# Design review: an antibody Fv against an aminoacyl carrier protein

The binder covers a mostly helical surface of an aminoacyl carrier protein from Gammaproteobacteria, where exposed methionine, isoleucine and leucine side chains lie among acidic residues and neighbouring loops. All structures and outcomes here are computed predictions, and none has been tested by experiment.

Target sequence: MEEATRIATRLLGHIRSDLLETDESFGLDSDLFAAGLDSMSIMQIILFIEEEFSVKLPDNMITRATFCTARHIAEAIRENRG

Starting design: VH: QVQLQQSGGGSVKPGGSLKLSCSASGFTVDSYVMSWVRQTPEKRLEWVASMTRLGTKFYPDTVKGRFTISRDTVKNIVYLQMSSLRSEDTAMYYCVRYEKHIRYWGQGTTVTVSS VL: DVLLTQTPLSLPVSLGEQASISCRSSQSLQYKNGIVHLEWYLQKPGQSPKLLIYKGSNRFSGVPDRFSGSGSGTDFTLKISRVEAEDLGIYYCFQTRFLPLTFGGGTKLEIK

Predicted complex (target, then binder):
């Protein structure tokens, strides 16, 4: 399994269980903002990322483009992982 | 033994600035989420800043742009830099350590903003 | 912002009586996984607040078993089965599900 896909899957599991109400078809490329992602949810995702992956996203990556899907967030995590 | 020792409070006029300090012992300040909570004269408690283990910072809108949480990991100190102070910022400011819940509170530092 | 409404604001009690404090949230504090993001704190006179209850019902280490927390969704209760003098002070509920993190307005427990 590709590393970015594995990260995205773990991240989506947390988002669906703890942060957003989604249906069964919601996947790695589904639009998080359309599902209700807001600044409150973004902070909670960042806390999860730091705890789970030990990655600090640069401030300039905390953007709509990065947080639009679980896959985009996972790509940002992979790019900032040592 | 975990301790949070605070300093740096005082009285200032509106528009002024203060920097609060919170010296930690028994742990390193970059090992936990560190936060500031204030208590108004009416005894309301309000969260005002958090900094994650890796340095990501969060603020409520009421202080965003005016307050900055920071740390010095060599001296093991957490700071709250406050600027553009208003009368509604008058409060007792607590430094706190978070680990799933607020387990440790500093002794509090009073900030008074008045003409 | 999530509003936490505590009742009563002041609760006079005789030593040895039961005390009951309510906290109502404007939004559910319980995720799909069942975890409750509600805590209780006590601030004794002249002291910093101290944690009593986390996750709605779990007593923090060293908290006497006369303290119990209960509730789900939006309605939560802290009970003290037999009030002692050391229990006097202001009780706060605190929610950790939503930003900004918010406290209830407080309930002052005092001797009648």
């Amino acid at each position: 399994m590709e590393e970015a896909t594995r990260i995205a899957t773990r991240l989506l599991g947390h988002i669906r269980s703890d942060l957003l109400e989604t249906d069964e078809s919601f996947g790695l490329d589904s639009d998080l903002f359309a599902a209700g992602l807001d600044s409150m949810s973004i902070m909670q995702i960042i806390l999860f990322i730091e705890e789970e992956f030990s990655v600090k996203l640069p401030d300039n990556m905390i953007t709509r483009a990065t947080f639009c899907t679980a896959r985009h967030i996972a790509e940002a995590i992979r790019e900032n992982r040592g | 033994q975990v301790q949070l020792q605070q300093s740096g409070g005082g009285s200032v006029k509106p528009g002024g600035s203060l920097k609060l300090s919170c010296s930690a012992s028994g742990f390193t300040v970059d090992s936990y989420v560190m936060s500031w909570v204030r208590q108004t004269p009416e005894k309301r408690l309000e969260w005002v800043a958090s900094m994650t283990r890796l340095g990501t910072k969060f603020y409520p809108d009421t202080v965003k742009g005016r307050f900055t949480i920071s740390r010095d990991t060599v001296k093991n100190i957490v700071y709250l830099q406050m600027s553009s102070l208003r009368s509604e910022d008058t409060a007792m400011y607590y430094c706190v350590r978070y680990e799933k819940h607020i387990r440790y509170w500093g002794q509090g530092t009073t900030v008074t903003v008045s003409s | 912002d999530v509003l936490l409404t505590q009742t009563p604001l002041s609760l006079p009690v005789s030593l040895g009586e039961q005390a009951s404090i309510s906290c109502r949230s404007s939004q559910s504090l319980q995720y799909k996984n069942g975890i409750v993001h509600l805590e209780w704190y006590l601030q004794k006179p002249g002291q910093s607040p101290k944690l009593l209850i986390y996750k709605g019902s779990n007593r923090f280490s060293g908290v006497p078993d006369r303290f119990s927390g209960s509730g789900s969704g939006t309605d939560f209760t802290l009970k003290i089965s037999r009030v002692e003098a050391e229990d006097l002070g202001i009780y706060y509920c605190f929610q950790t599900r939503f930003l900004p993190l918010t406290f209830g307005g407080g309930t002052k427990l005092e001797i009648k």

Binder residues are labelled heavy or light and numbered sequentially along each chain; residues without those labels are the target's. At the start, CDR-H2 lies along the target from Met43 to Lys56, CDR-L3 meets Met40, Met43 and Gln44, and CDR-L1 reaches Asp18, Glu21 and Gln44. Each mutant is built from the running best, initially the starting design, and compared with it.

1. Heavy L54D puts an acid in CDR-H2, replacing a leucine that rests against Glu50, Ser54, Val55 and Lys56. Engineered into the running best, the mutation loosens predicted binding. The mutant has no reliable placement on the target, but a carboxylate beside Glu50 plausibly adds repulsion while giving up nonpolar contact.

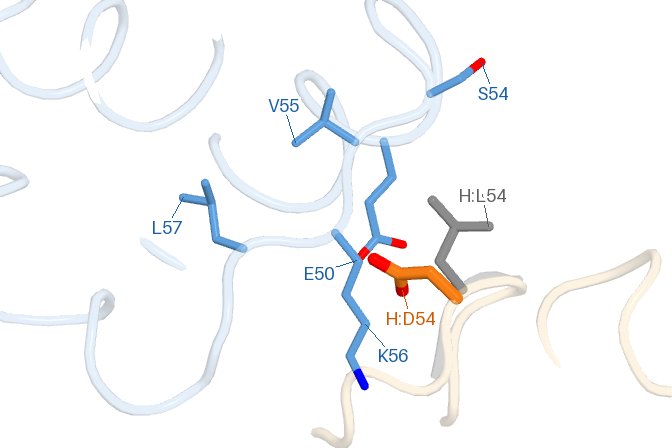
Heavy L54D laid onto the earlier pose, with the old side chain gray, the new one orange, and target Glu50 and Ser54 through Leu57 blue. Only one of the repeated predictions is pictured each time, with dashes for its possible hydrogen bonds; the discussion ignores those that don't recur across predictions.

2. Heavy L54N gives the same leucine's place, beside Glu50 and the Ser54 to Lys56 loop, to a neutral amide. This variant is predicted to be a weaker binder than the running best. Its contacts are uncertain. Asparagine is uncharged, so lost hydrophobic packing may explain both results better than repulsion alone.

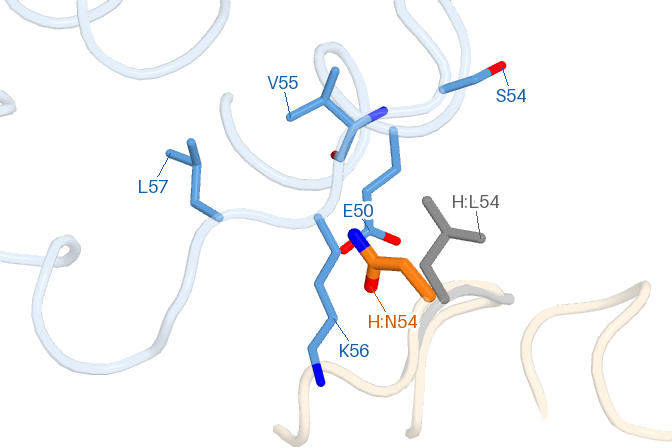
Heavy L54N laid onto the earlier pose, near target Glu50 and Ser54 through Leu57.

3. Heavy L54R swaps that leucine for a long, positive side chain next to Glu50 and Lys56. Within the binder, the change decreases predicted affinity. No dependable pose emerges. Any attraction to Glu50 apparently fails to make up for the leucine's fit, and Lys56 may repel the arginine.

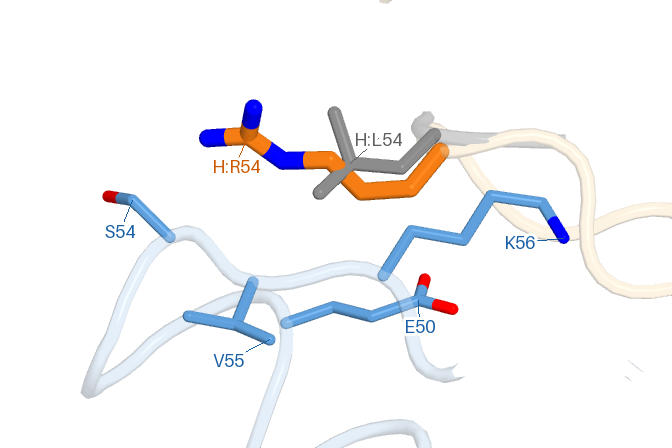
Heavy L54R beside target Glu50, Ser54, Val55 and Lys56.

4. Heavy F58S exchanges the CDR-H2 ring that covers Met43 and Ile46 for a small hydroxyl side chain. The variant is expected to bind less tightly than the running best. Its position on the target is unresolved, though serine is probably too short and polar to shield this hydrophobic patch from water.

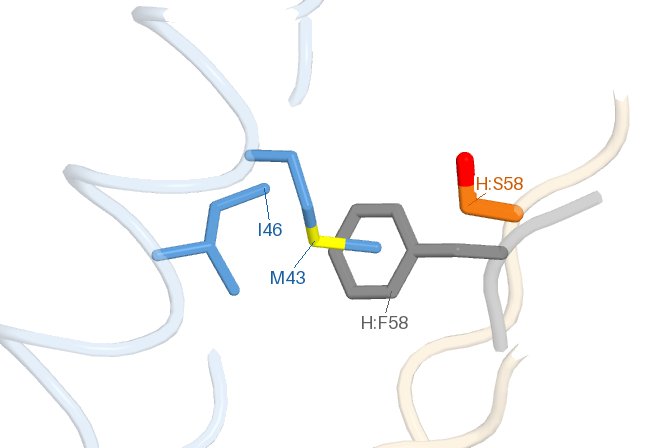
Heavy F58S beside target Met43 and Ile46.

5. Heavy L54V shortens the leucine lying against Glu50 and the Ser54 to Lys56 loop while keeping it nonpolar. Should it be adopted, the target is predicted to be held more weakly. No trustworthy contacts can be assigned. Valine branches closer to the backbone, which suggests that reach and shape matter alongside hydrophobicity.

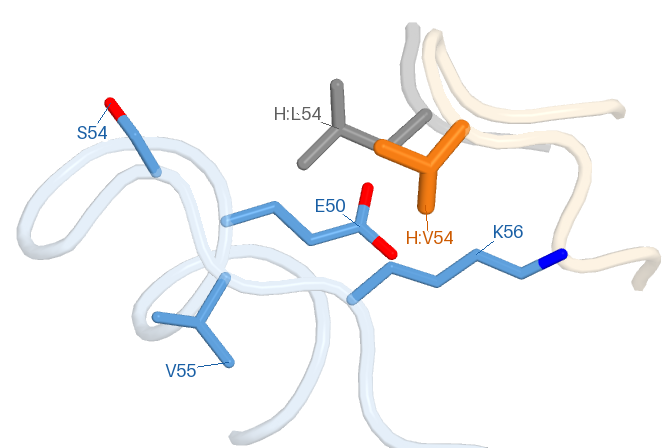
Heavy L54V laid onto the earlier pose, near target Glu50 and Ser54 through Lys56.

6. Heavy F58M offers Met43 and Ile46 a flexible, nonpolar chain in place of the phenylalanine they touch. Here the mutation lowers predicted binding. The pose is again uncertain. Taken with the serine result, this suggests that the patch prefers a broad, rigid ring.

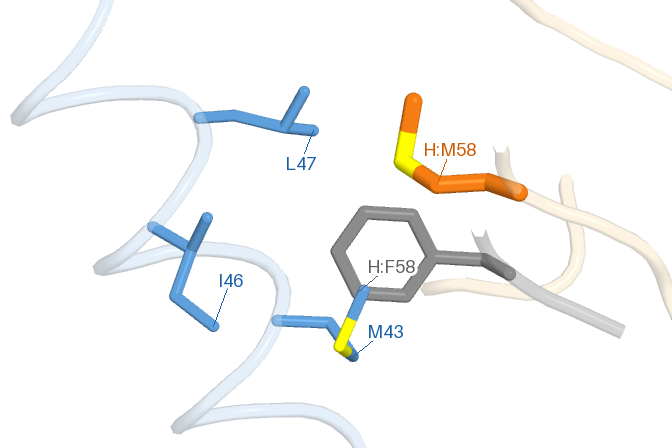
Heavy F58M beside target Met43, Ile46 and Leu47.

7. Heavy R53K, heavy T56V and light F98H come together. In CDR-H2, heavy Arg53 grazes Glu50 and Glu51, while heavy Thr56 contacts Ile46 and hydrogen-bonds to Glu50; in CDR-L3, light Phe98 brushes Met40 and Gln44. Engineered into the running best, the mutations loosen predicted binding. Without a reliable pose or separate mutants, none can take the blame, and the starting design remains the running best.

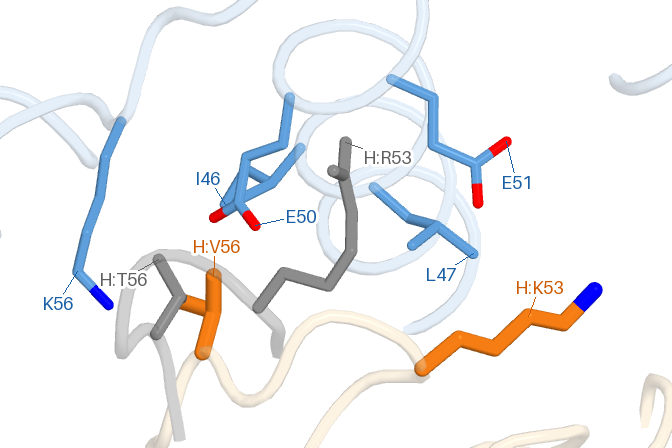
Heavy T56V and R53K near target Ile46, Leu47, Glu50, Glu51 and Lys56.

8. Light F98R replaces the ring that only skims Met40 and Gln44 with arginine. This variant is predicted to be a stronger binder than the running best and takes its place. In a shifted pose, light Arg98 hydrogen-bonds to the backbone of Asp18 and Leu19 and leans on Leu19. Heavy Leu54 gains a backbone hydrogen bond to Lys56 and light Leu99 meets Gln44, although heavy Thr52 leaves Leu47. The gain plausibly comes from a long hydrogen-bond donor reaching backbone carbonyls that phenylalanine cannot use.

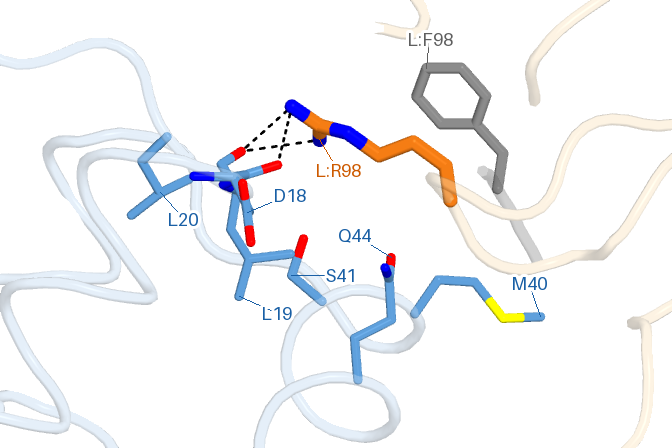
Light F98R among target Asp18, Leu19, Met40 and Gln44.

9. Light Y31W enlarges a CDR-L1 aromatic that now rests on Asp18. Within the binder, the change decreases predicted affinity, and the tyrosine stays. The tryptophan touches Ser17 and Asp18, but light Lys32 loses Ser17, and the hydrogen bonds from light Arg98 to Asp18 and heavy Leu54 to Lys56 disappear. In this pose, accommodating the larger ring seems to cost more than it adds.

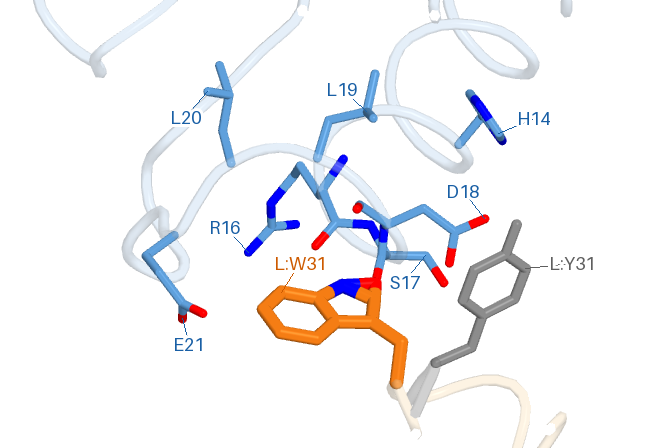
Light Y31W near target His14 and Arg16 through Glu21.

10. Light L99N puts an amide in CDR-L3, where leucine lies against Met40, Met43 and Gln44 and makes a backbone hydrogen bond to Gln44. The variant is expected to bind less tightly than the running best. The pose moves, and asparagine keeps only Met40. Heavy Thr52 and light Tyr31 pick up contacts, but heavy Leu54 and light Arg97 lose backbone hydrogen bonds. A polar group is probably a poor cover for the methionines.

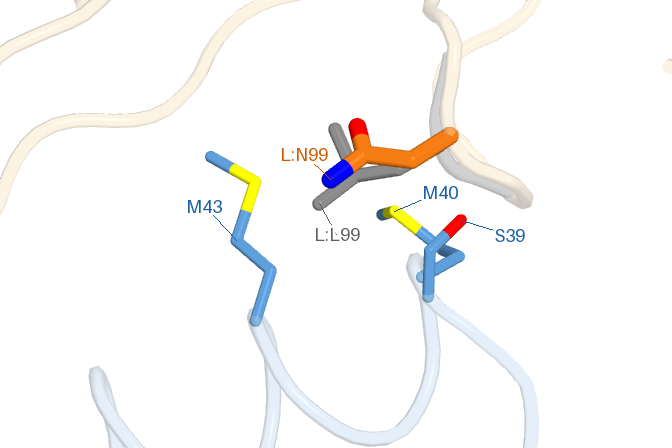
Light L99N near target Ser39, Met40 and Met43, with the old binder laid onto the new pose.

11. Heavy Y59V trims a CDR-H2 tyrosine that makes only glancing contact with Met40. Should it be adopted, the target is predicted to be held more weakly. Valine has no lasting contact with the target, and the binder shifts: light Leu99 loses Met43, light Pro100 loses Met40, and light Arg98 loses its hydrogen bond to Leu19. These losses all fall in CDR-L3, so the tyrosine may help brace that loop.

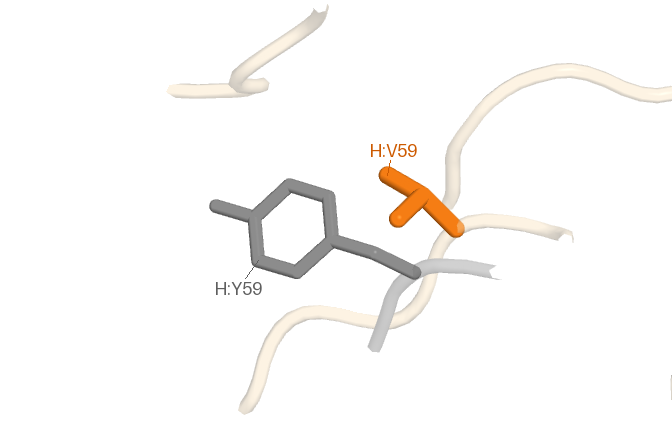
Heavy Y59V, with no target residue close enough to be drawn.

12. Heavy T56V, now alone, replaces the hydroxyl of a threonine that hydrogen-bonds to Glu50 with a methyl group. Here the mutation raises predicted binding and joins light F98R in the running best. Valine settles against Ile46 and Lys56 as the pose shifts. The backbones of heavy Arg53 and heavy Leu54 now hydrogen-bond to Glu50, and heavy Thr52 moves its packing from Glu50 to Leu47. Heavy Leu54 gives up its hydrogen bond to Lys56, and light Tyr31 leaves Asp18. The likely benefit is added nonpolar contact while Glu50 still has partners.

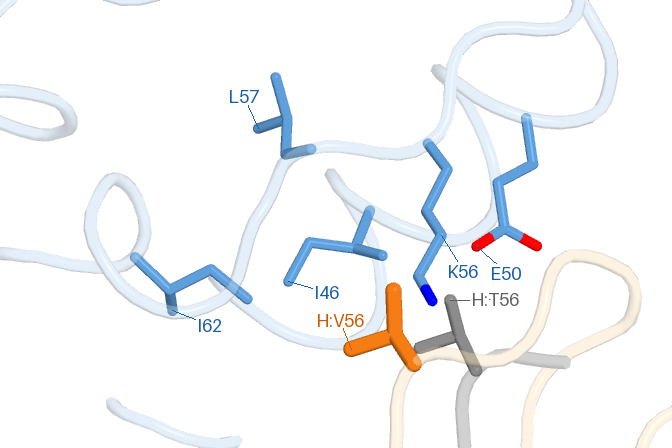
Heavy T56V among target Ile46, Glu50, Lys56, Leu57 and Ile62.

13. Light L99N returns in the new pose, where the leucine covers Ser39, Met40 and Met43. Engineered into the running best, the mutation greatly loosens predicted binding. Asparagine retains Ser39 and Met40 but misses Met43; elsewhere, heavy Leu54 loses Val55 and light Tyr31 regains Asp18. Both asparagine mutants give up Met43, pointing to that hydrophobic contact as an important part of the leucine's role.

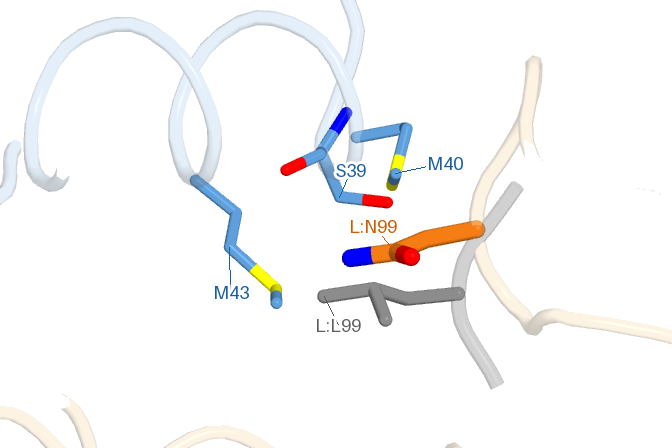
Light L99N beside target Ser39, Met40 and Met43.

14. Light Y31W also returns, with the tyrosine now resting on Leu19 instead of Asp18. This variant is predicted to be a stronger binder than the running best and is carried forward. Tryptophan spans Leu19, Met40, Ser41 and Gln44, and light Lys32 gains a hydrogen bond to the Arg16 backbone. Only heavy T56V separates this mutant from mutant 9, so the accompanying shift probably lets the indole bridge two stretches of the target.

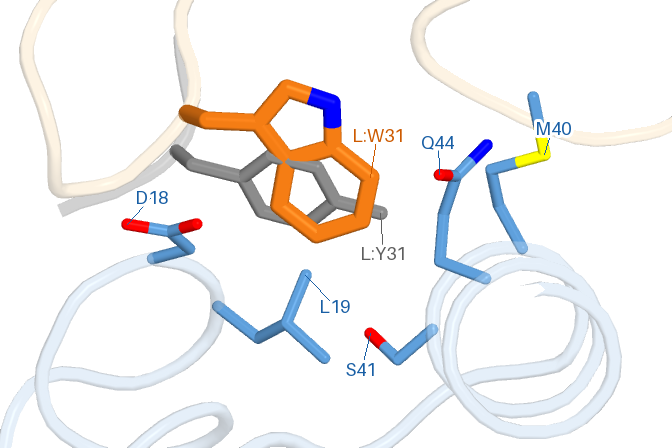
Light Y31W among target Asp18, Leu19, Met40, Ser41 and Gln44.

15. Heavy R103W, light H37A and light R98H are combined. Neither heavy Arg103 in CDR-H3 nor light His37 in CDR-L1 consistently touches the target, while light Arg98 now forms a salt bridge with Asp38. Within the binder, the changes increase predicted affinity, and all three are kept. Heavy Trp103 and light Ala37 still make no steady contact, and light His98 only grazes Asp38 and Met40. The contacts do not explain the gain, and no single mutation can be credited.

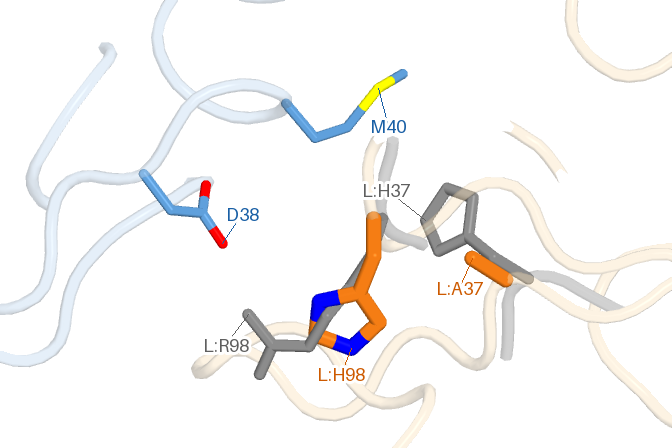
Light R98H and H37A, with target Asp38 and Met40.

16. Heavy V56Y places a large aromatic where valine sits against Ile46 and Lys56. The variant is expected to bind less tightly than the running best. Tyrosine keeps Ile46 and reaches Ile62 but lets go of Lys56. A compact nonpolar group seems to suit this space better than a long ring with a polar tip.

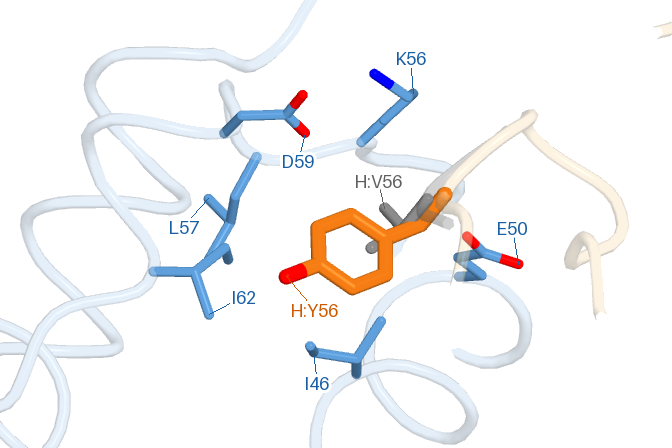
Heavy V56Y among target Ile46, Glu50, Lys56 and Ile62.

17. Heavy F58I, light N33Y and light L99E alter three loops at once. Heavy Phe58 covers Met43 and Ile46, light Asn33 in CDR-L1 touches Asp18, and light Leu99 lies on Ser39, Met40 and Met43. Should these be adopted, the target is predicted to be held far more weakly. No credible pose results, and the effects cannot be separated. Changing both partners of Met43, one to a charged residue, is a plausible cause.

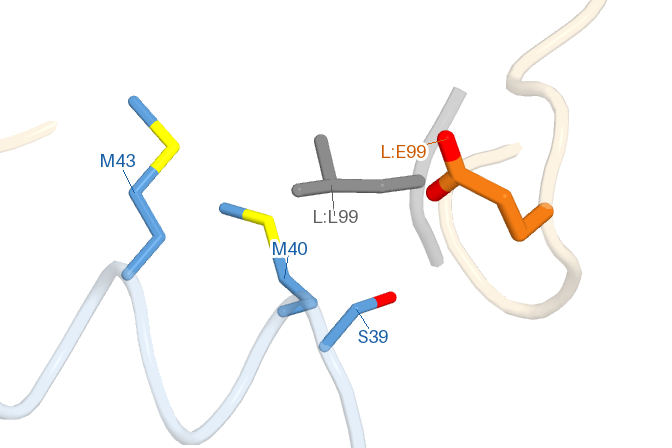
Light L99E laid onto the earlier pose, near target Ser39, Met40 and Met43.

The best design is mutant 15, predicted to bind far better than the start. It differs from the starting sequence by heavy T56V and R103W and light Y31W, H37A and F98H.

Final design: VH: QVQLQQSGGGSVKPGGSLKLSCSASGFTVDSYVMSWVRQTPEKRLEWVASMTRLGVKFYPDTVKGRFTISRDTVKNIVYLQMSSLRSEDTAMYYCVRYEKHIWYWGQGTTVTVSS VL: DVLLTQTPLSLPVSLGEQASISCRSSQSLQWKNGIVALEWYLQKPGQSPKLLIYKGSNRFSGVPDRFSGSGSGTDFTLKISRVEAEDLGIYYCFQTRHLPLTFGGGTKLEIK

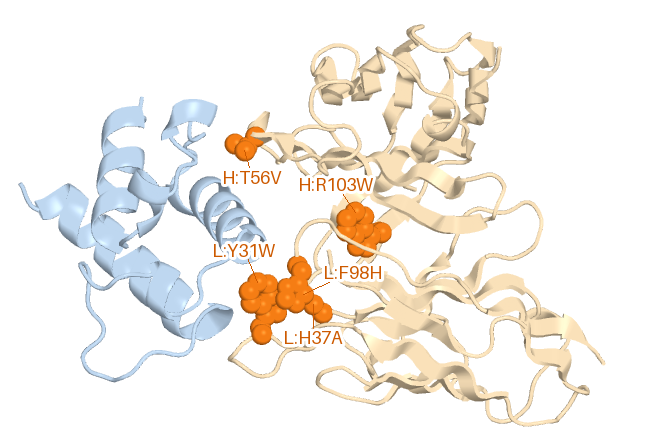
The final complex, with the target pale blue, the binder pale orange, and side chains that differ from the start as orange spheres.

The predictions favor well-fitted nonpolar cover for the target's exposed hydrophobic residues: phenylalanine at heavy 58 over Met43 and Ile46, leucine at light 99 over Met40 and Met43, and compact valine at heavy 56 against Ile46 and Lys56. Leucine at heavy 54 suits the Ser54 to Lys56 loop better than every replacement tried. Tryptophan at light 31 is favored once heavy Val56 is present and the ring can span Leu19 and Met40.

Around that core, the modelled interface gives the target's acids polar partners. Heavy Thr52 and the CDR-H2 backbone hydrogen-bond to Glu50, heavy Arg53 pairs with Glu51, and light Arg97 pairs with Asp38. At light 98, arginine is favored over phenylalanine, while histidine is supported only in company with heavy Trp103 and light Ala37.

The predictions argue against polar or shorter residues at heavy 54, polar residues at light 99, a bulky tyrosine at heavy 56, and removing the rings at heavy 58 or 59. They also favor reconsidering a mutation after the pose moves, since the same side chain can then face a different part of the target.